Target, a bacterial putative nitroreductase TM1586 domain-containing protein: MFRFVAASDKRKPWHELFYLNDIDTFLNKENSGSFDTPLECVRIAPSASNKQPWRIIKDKDQNAFHFYLKRTPGYENIVKDIKLQNVDIGIAMCHFELMARELGLKGDWNVNDPHIKSGGMEYIVSWT

Starting design, a 64-residue minibinder: MEREERARRLEEELSGLSDEVREKLAEAVEEADDDDPEVFFKAAEEAKKLYKRELKEKGLEVFS

Predicted complex (target, then binder):
């Protein structure tokens, strides 16, 4: 119901954060299946300076969600900023997992880089 | 309570959790090696611990 509640929010829209199969196709809430709410929980998550560095690609063929880190220019060269972005990804993972488990959705985290078109973003982990 | 209603409440509470949690997390993983992919799992695990405490204080006990 409130997928657009964030129009007044300080968070990025779905099409900037979530993709289908690769970065060329937007994932919308209607096409995310049972994981629409876990993804919304990621979108609303707090982050350092509200940079929202998480990007997620839903891989329809693997039935997986691949988490990526898009670093803000200027952040990648400062150790403190690297740690903050790493924390941000952990929070995104936490929001996704807590909601997925609450809904009884199956899966877990695994590191298995799919090597798909990701626009140079840093692959982090997948939920499979 | 329907699972859908529980999920809606959890989403609402997660949207209200603050920068305080993020700051505590930064302290908790301060010594982690940023080049080790385990840093993300460590951050996620610490976040779950903190969020479970915060959510329980707000009357919502979650399981992972």
């Amino acid at each position: 119901m409130f997928r657009f509640v964030a129009a007044s929010d300080k968070r990025k829209p779905w099409h900037e954060l979530f993709y289908l199969n690769d970065i060329d196709t937007f994932l919308n809430k209607e096409n995310s299946g049972s994981f629409d709410t876990p993804l919304e929980c990621v979108r609303i998550a707090p982050s350092a300076s509200n940079k929202q560095p998480w990007r997620i690609i839903k891989d329809k063929d693997q039935n997986a969600f691949h988490f990526y880190l898009k670093r803000t220019p200027g952040y990648e060269n400062i150790v403190k900023d690297i740690k903050l972005q790493n924390v941000d990804i952990g929070i995104a993972m936490c929001h996704f997992e807590l909601m997925a488990r609450e809904l009884g959705l199956k899966g877990d985290w695994n590191v298995n880089d799919p090597h798909i078109k990701s626009g140079g973003m840093e692959y982090i982990v997948s939920w499979t | 309570m329907e699972r859908e209603e529980r999920a809606r409440r959890l989403e609402e509470e997660l949207s209200g959790l603050s920068d305080e949690v993020r700051e505590k997390l930064a302290e908790a993983v301060e010594e982690a090696d940023d080049d080790d992919p385990e840093v993300f799992f460590k951050a996620a695990e610490e976040a779950k611990k903190l969020y479970k405490r915060e959510l329980k204080e707000k009357g919502l006990e979650v399981f992972s």

The site centred on a helical stretch of the target from N86 to L103, flanked by C41, I44 and the P46–A48 loop, with charged K83, E97 and E102 around it. The binder met this surface with two helices and their connecting loop. All structures and changes in binding were computed by a model, not measured. Each trial introduced substitutions into the incumbent, the best binder up to that point.

## Trial 1: positions 11 and 40

Substituting E to N at position 11 and F to Y at position 40 left predicted binding essentially unchanged. In the binder's first helix, N11 removed a negative charge near target E40 but only grazed the surface. In the second, Y40 kept the phenylalanine's contacts and added a hydrogen bond to target N86. The starting design remained the incumbent.

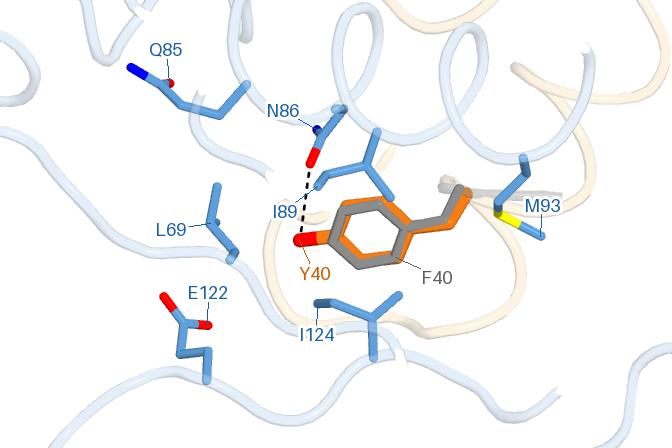
F to Y at position 40 near target N86, I89 and I124, with the old side chain gray, the new one orange and target residues blue. Only one of the repeated predictions is pictured each time, with dashes for its possible hydrogen bonds; the discussion ignores those that don't recur across predictions.

## Trial 2: positions 30 and 34

With E to G at position 30 and D to N at position 34, predicted binding was about the same, and neither was kept. The binder loop lost E30's backbone hydrogen bond and D34's salt bridge to target K83. Binder N34 still hydrogen-bonded to target N86, and binder E31 moved against K83, perhaps compensating.

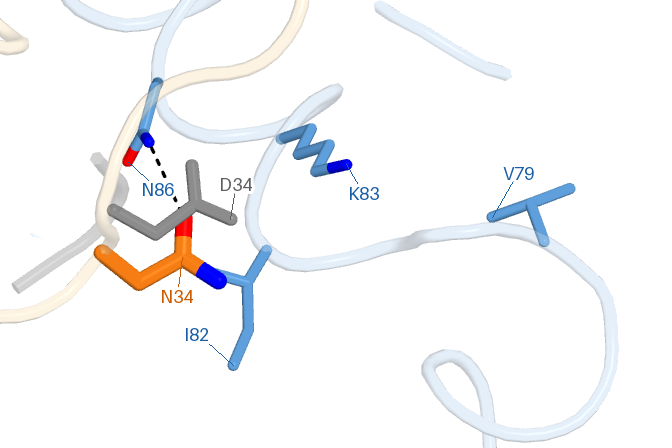
D to N at position 34, with target I82, K83 and N86.

## Trial 3: position 11

E to F at position 11 was predicted to improve binding. The glutamate had touched target C41 while lying close to the like-charged E40. The ring instead spread across target F2, R3, F4, E40, C41 and I44. Since removing the charge had brought no gain in trial 1, the added nonpolar contact probably mattered. This design became the incumbent.

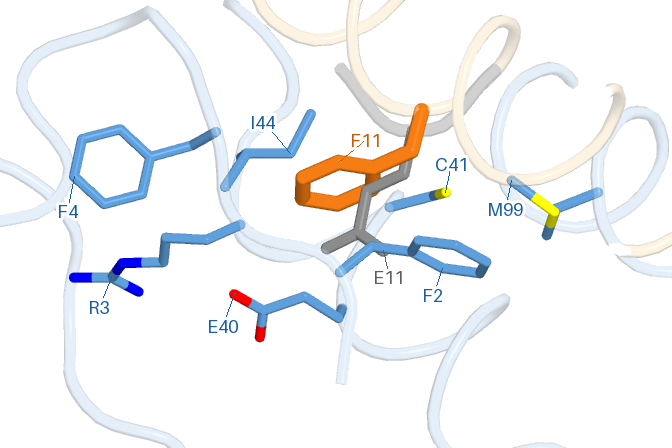
E to F at position 11, with target F2, F4, E40, C41 and I44.

## Trial 4: position 35

D to G at position 35 was expected to hurt and was dropped. Neither loop residue made lasting contact with the target, so direct contacts do not explain the result. Farther away, binder V62 lost target L98, and binder F63 lost target E97 and L98.

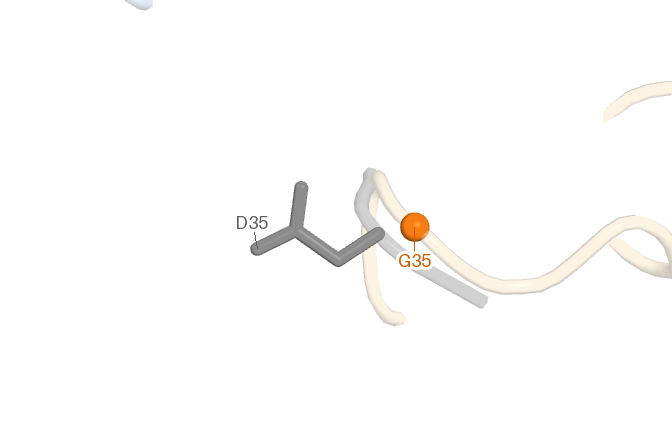
D to G at position 35, with no target residue near enough to draw.

## Trial 5: position 51

Y to Q at position 51 reduced predicted binding, and the incumbent stood. The second-helix tyrosine had rested against target C94, H95 and L98 and hydrogen-bonded to H95. Glutamine reached only L98, suggesting that a flexible amide covered this patch poorly.

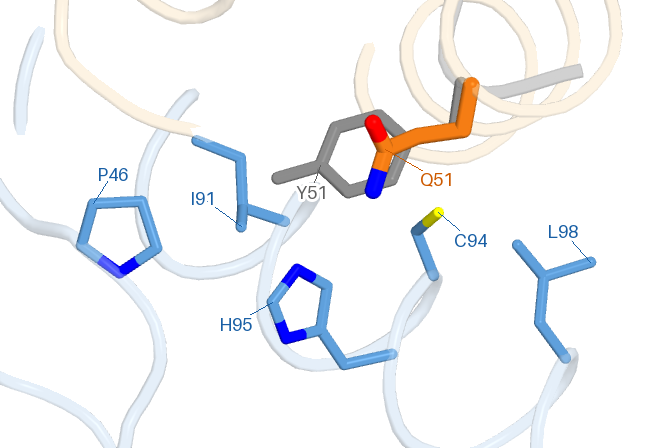
Y to Q at position 51, with target C94, H95 and L98.

## Trial 6: positions 11 and 34

The design with F to K at position 11 and D to G at position 34 was expected to be a weaker binder and was discarded. Of the ring's partners, lysine retained only target C41. Glycine gave up the salt bridge to target K83, the hydrogen bond to N86 and contact with I82. Either substitution could have contributed.

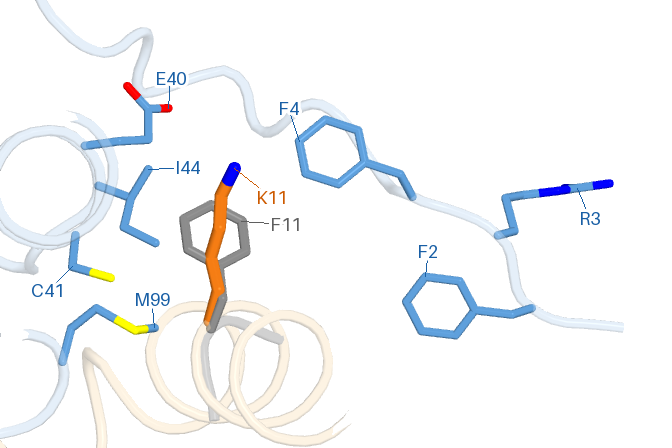
F to K at position 11, with target F4, E40, C41 and I44.

## Trial 7: positions 7 and 22

A to T at position 7 and R to F at position 22 made little difference to predicted binding. Threonine met target M99 more fully than alanine had. Phenylalanine kept the arginine's contacts with target S47, A48 and I91 and added P46 and V87. This broader contact along the first helix brought no evident gain, and neither substitution was retained.

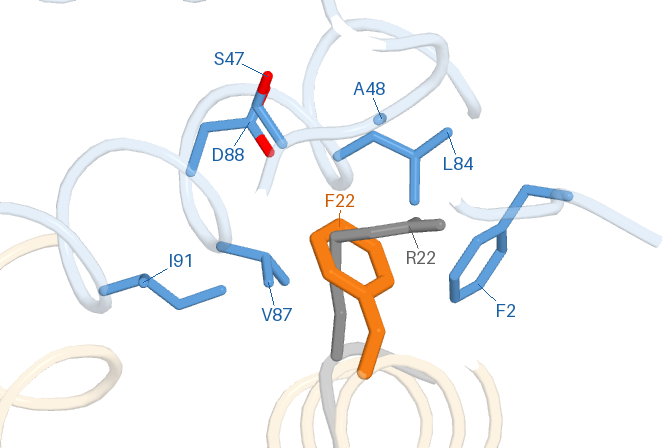
R to F at position 22, with target S47, A48, V87 and I91.

## Trial 8: positions 32 and 51

Together, A to E at position 32 and Y to F at position 51 were predicted to impair binding. Binder F51 preserved the ring contacts and added target I91, but lacked the hydroxyl that had bonded to H95. In the binder loop, position 32 lost its backbone hydrogen bond to target K83, and D34 lost its polar links to target K83 and N86. The cost may have arisen at either place, and the incumbent stayed.

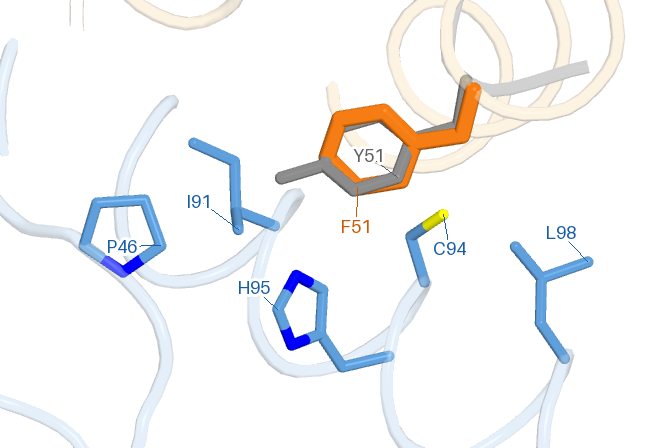
Y to F at position 51, with target I91, C94, H95 and L98.

## Trial 9: positions 25 and 39

Predicted binding was improved by L to V at position 25 with V to L at position 39. The smaller V25 kept target V87 but lost I91, while the longer L39 reached target K83 as well as N86. Elsewhere, binder F11 and S15 gained target V5, and binder S18 gained target P46. The helices may have settled differently, though neither substitution can be credited alone. Both were carried forward.

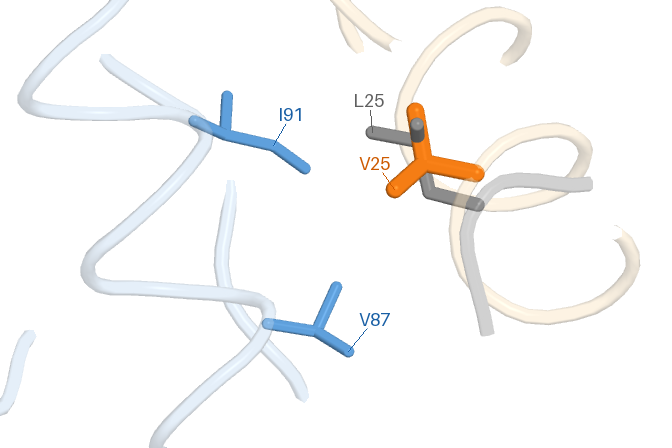
L to V at position 25, with target V87 and I91.

## Trial 10: position 8

R to K at position 8 left predicted binding unchanged and was not adopted. Both long, positively charged side chains lay against target F2, which apparently did not distinguish between them.

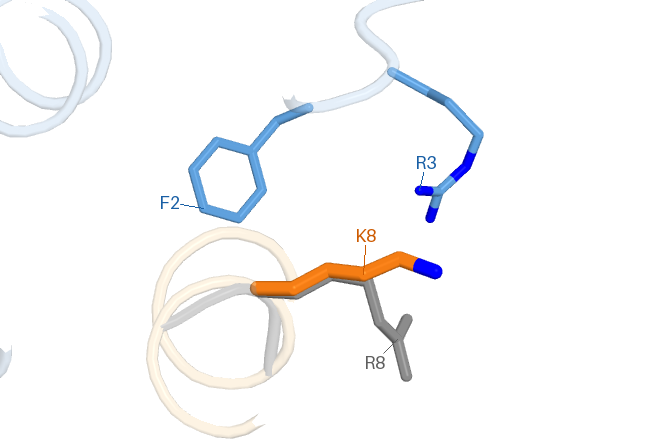
R to K at position 8, with target F2 and R3.

## Trial 11: positions 3 and 6

R to K at position 3 combined with R to G at position 6 was expected to hurt, and the pair was rejected. Lysine still touched target L103 but no longer hydrogen-bonded to its backbone. Glycine removed the salt bridge to target E102 and may also have loosened the first helix, whose R8 and F11 both lost target F2.

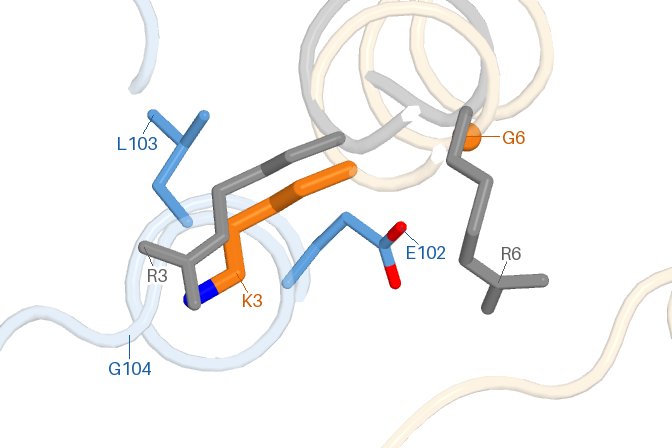
R to K at position 3 and R to G at position 6, with target E102, L103 and G104.

## Trial 12: positions 3 and 40

R to Q at position 3 combined with F to P at position 40 was expected to help. Glutamine hydrogen-bonded to the backbone of target E102 and L103, where arginine had bonded only to L103. Proline kept target I89 and I124, trading M93 and V125 for N86. Proline often suits the start of a helix, as it may have here, but its effect was not isolated. Both substitutions entered the incumbent.

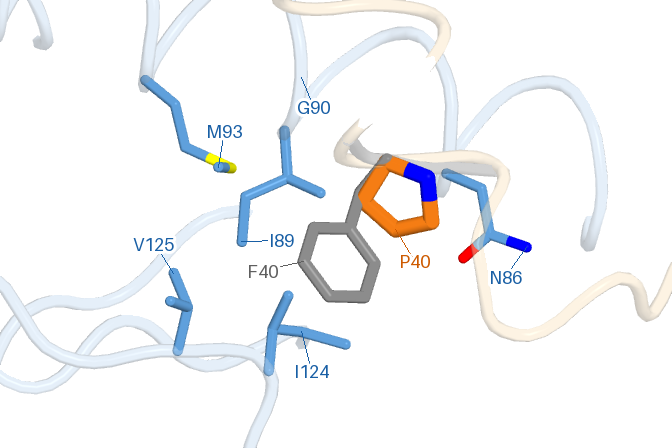
F to P at position 40, with target N86, I89, M93 and I124.

## Trial 13: positions 18 and 63

After S to G at position 18 and F to K at position 63, predicted binding was comparable, and the incumbent remained. Glycine largely withdrew from target P46. In the binder's tail, where phenylalanine had only brushed target R101, lysine contacted R101 and E102 and hydrogen-bonded to the E102 backbone. Binder Q3 meanwhile lost target L103, possibly offsetting this.

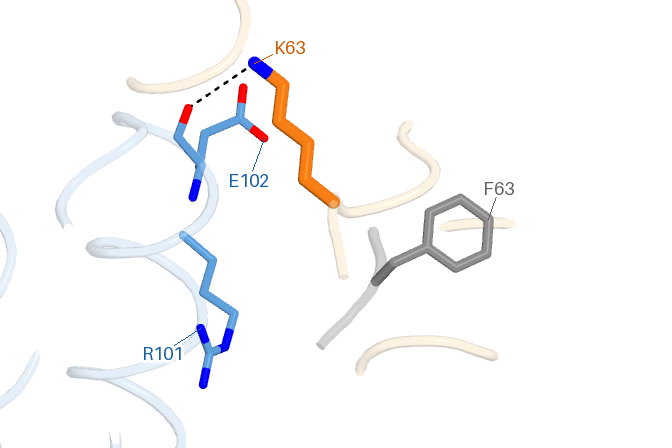
F to K at position 63, with target R101 and E102.

## Trial 14: positions 6 and 48

R to L at position 6 and K to V at position 48 reduced predicted binding and were not kept. Leucine lost the salt bridge to target E102, and valine lost that to target E97 while still touching C94. Nonpolar side chains probably suited this acidic edge poorly, although their separate costs were unknown.

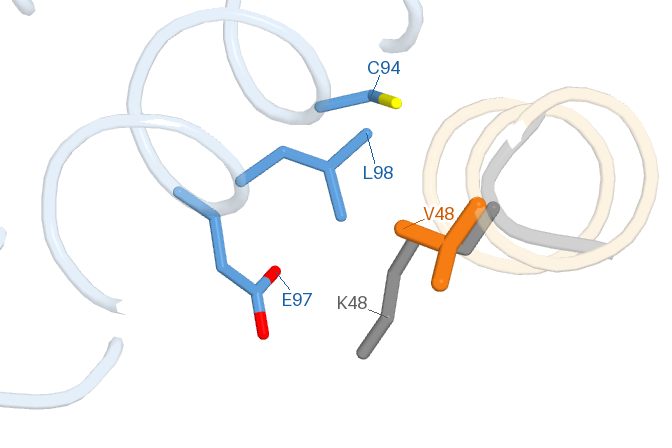
K to V at position 48, with target C94, E97 and L98.

## Trial 15: position 22

R to H at position 22 was predicted to be neutral, so arginine stayed. Histidine maintained contact with target P46, S47, A48 and I91 and added a hydrogen bond to D88. Any benefit may have been cancelled by binder V29 losing its backbone hydrogen bond to target K83.

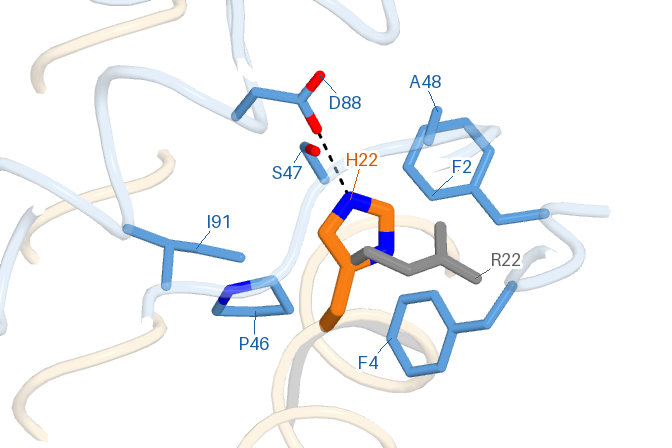
R to H at position 22, with target P46, S47, A48, D88 and I91.

## Trial 16: positions 8 and 24

Predicted binding was unchanged by R to K at position 8 with K to E at position 24. Lysine again replaced arginine against target F2. Binder position 24 had no persistent target contact with either charge, which may explain its tolerance. Neither substitution was adopted.

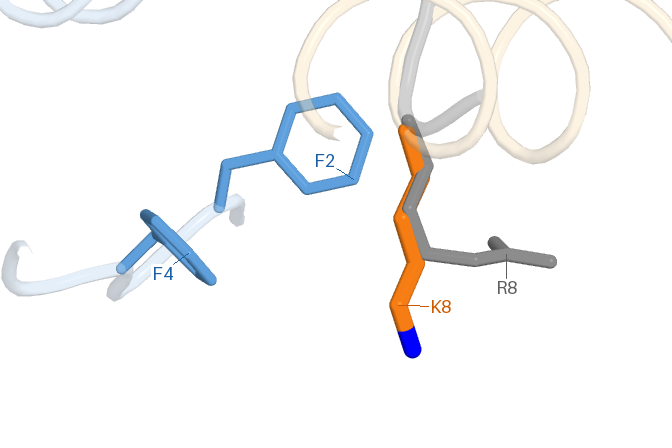
R to K at position 8, with target F2 and F4.

## Trial 17: positions 4 and 39

E to I at position 4 and L to F at position 39 were predicted to impair binding and were dropped. Position 4 engaged the target in neither form. Binder F39 added target V87 to K83 and N86, but binder A43, V25 and V29 lost their links to target V87, I91 and K83, respectively. The bulky ring may have displaced its neighbours.

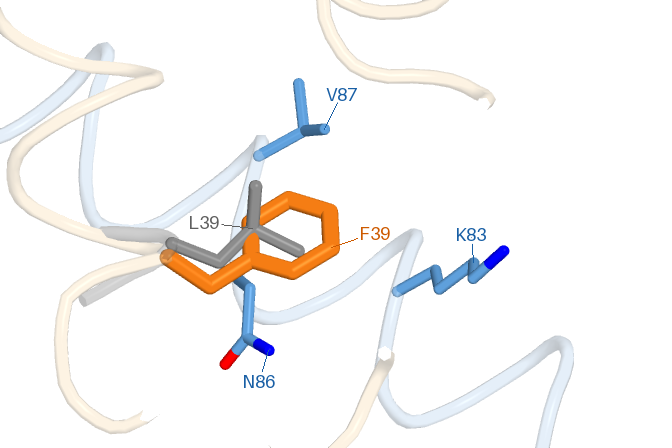
L to F at position 39, with target K83, N86 and V87.

## Trial 18: position 18

On its own, S to G at position 18 had no appreciable effect on predicted binding. Most of the contact with target P46 disappeared, as in trial 13, suggesting that it contributed little. The incumbent kept serine.

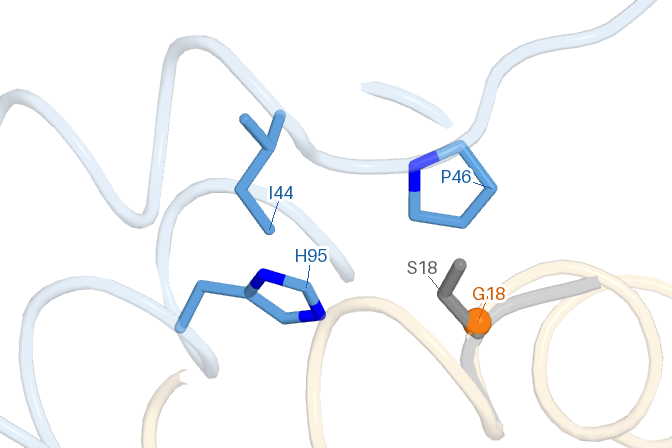
S to G at position 18, with target I44, P46 and H95.

## Trial 19: positions 11 and 34

F to K at position 11 and D to E at position 34 left predicted binding about level and were not retained. Lysine touched target C41 and I44 but lost F4 and E40. Glutamate stayed against target K83 without the salt bridge and made a backbone hydrogen bond to N86. Both positions kept more contact than in trial 6, which may explain the milder outcome, though the incumbent also differed.

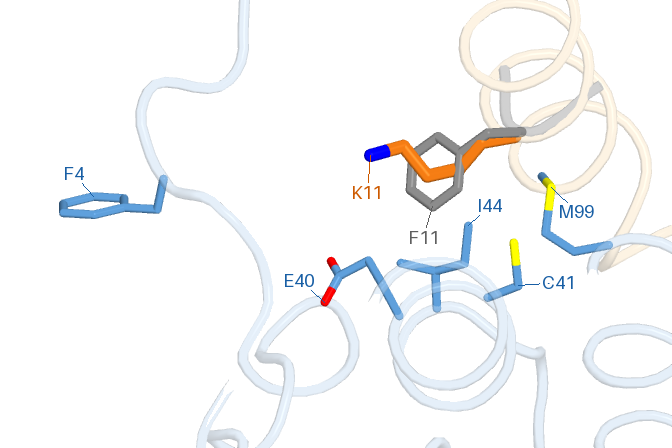
F to K at position 11, with target F4, E40, C41 and I44.

## The final design

The best design came from trial 12 and was expected to be a far stronger binder than the start, with a confidently predicted interface. It carried R to Q at position 3, E to F at position 11, L to V at position 25, V to L at position 39 and F to P at position 40.

Final sequence: MEQEERARRLFEELSGLSDEVREKVAEAVEEADDDDPELPFKAAEEAKKLYKRELKEKGLEVFS

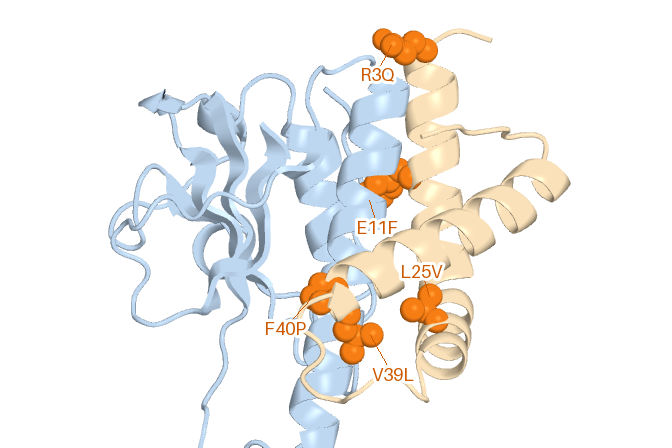
The final complex, with the target pale blue, the binder pale orange and side chains that differ from the start as orange spheres.

## What the predictions favored

The predictions favored aromatic residues at binder positions 11 and 51. Phenylalanine at 11, against target F4, E40, C41 and I44, gave the only gain traced to a single substitution, although lysine was tolerated in one combination. Tyrosine at 51 offered a ring to target C94 and L98 and a hydrogen bond to H95.

Near target V87 and K83, they favored valine at 25 paired with leucine at 39. Glutamine at 3, bonding to the backbone of target E102 and L103, was likewise favored together with proline at 40, beside target I89 and I124. Positive side chains at 6 and 48 complemented target E102 and E97. The binder loop held target K83 through backbone hydrogen bonds and an apparently dispensable salt bridge from position 34. Binder L10, F41, A44 and A47 also lined the interface but were never varied, while positions 8, 18 and 22 tolerated the substitutions tried.

The predictions argued against glutamate at 11, glycine at 35 and glutamine at 51. Less certainly, because the substitutions came in pairs, they also disfavored removing the positive charges at 6 and 48, placing glycine at 34 or an aromatic ring at 39, and giving up the hydrogen bonds at 32 and 51.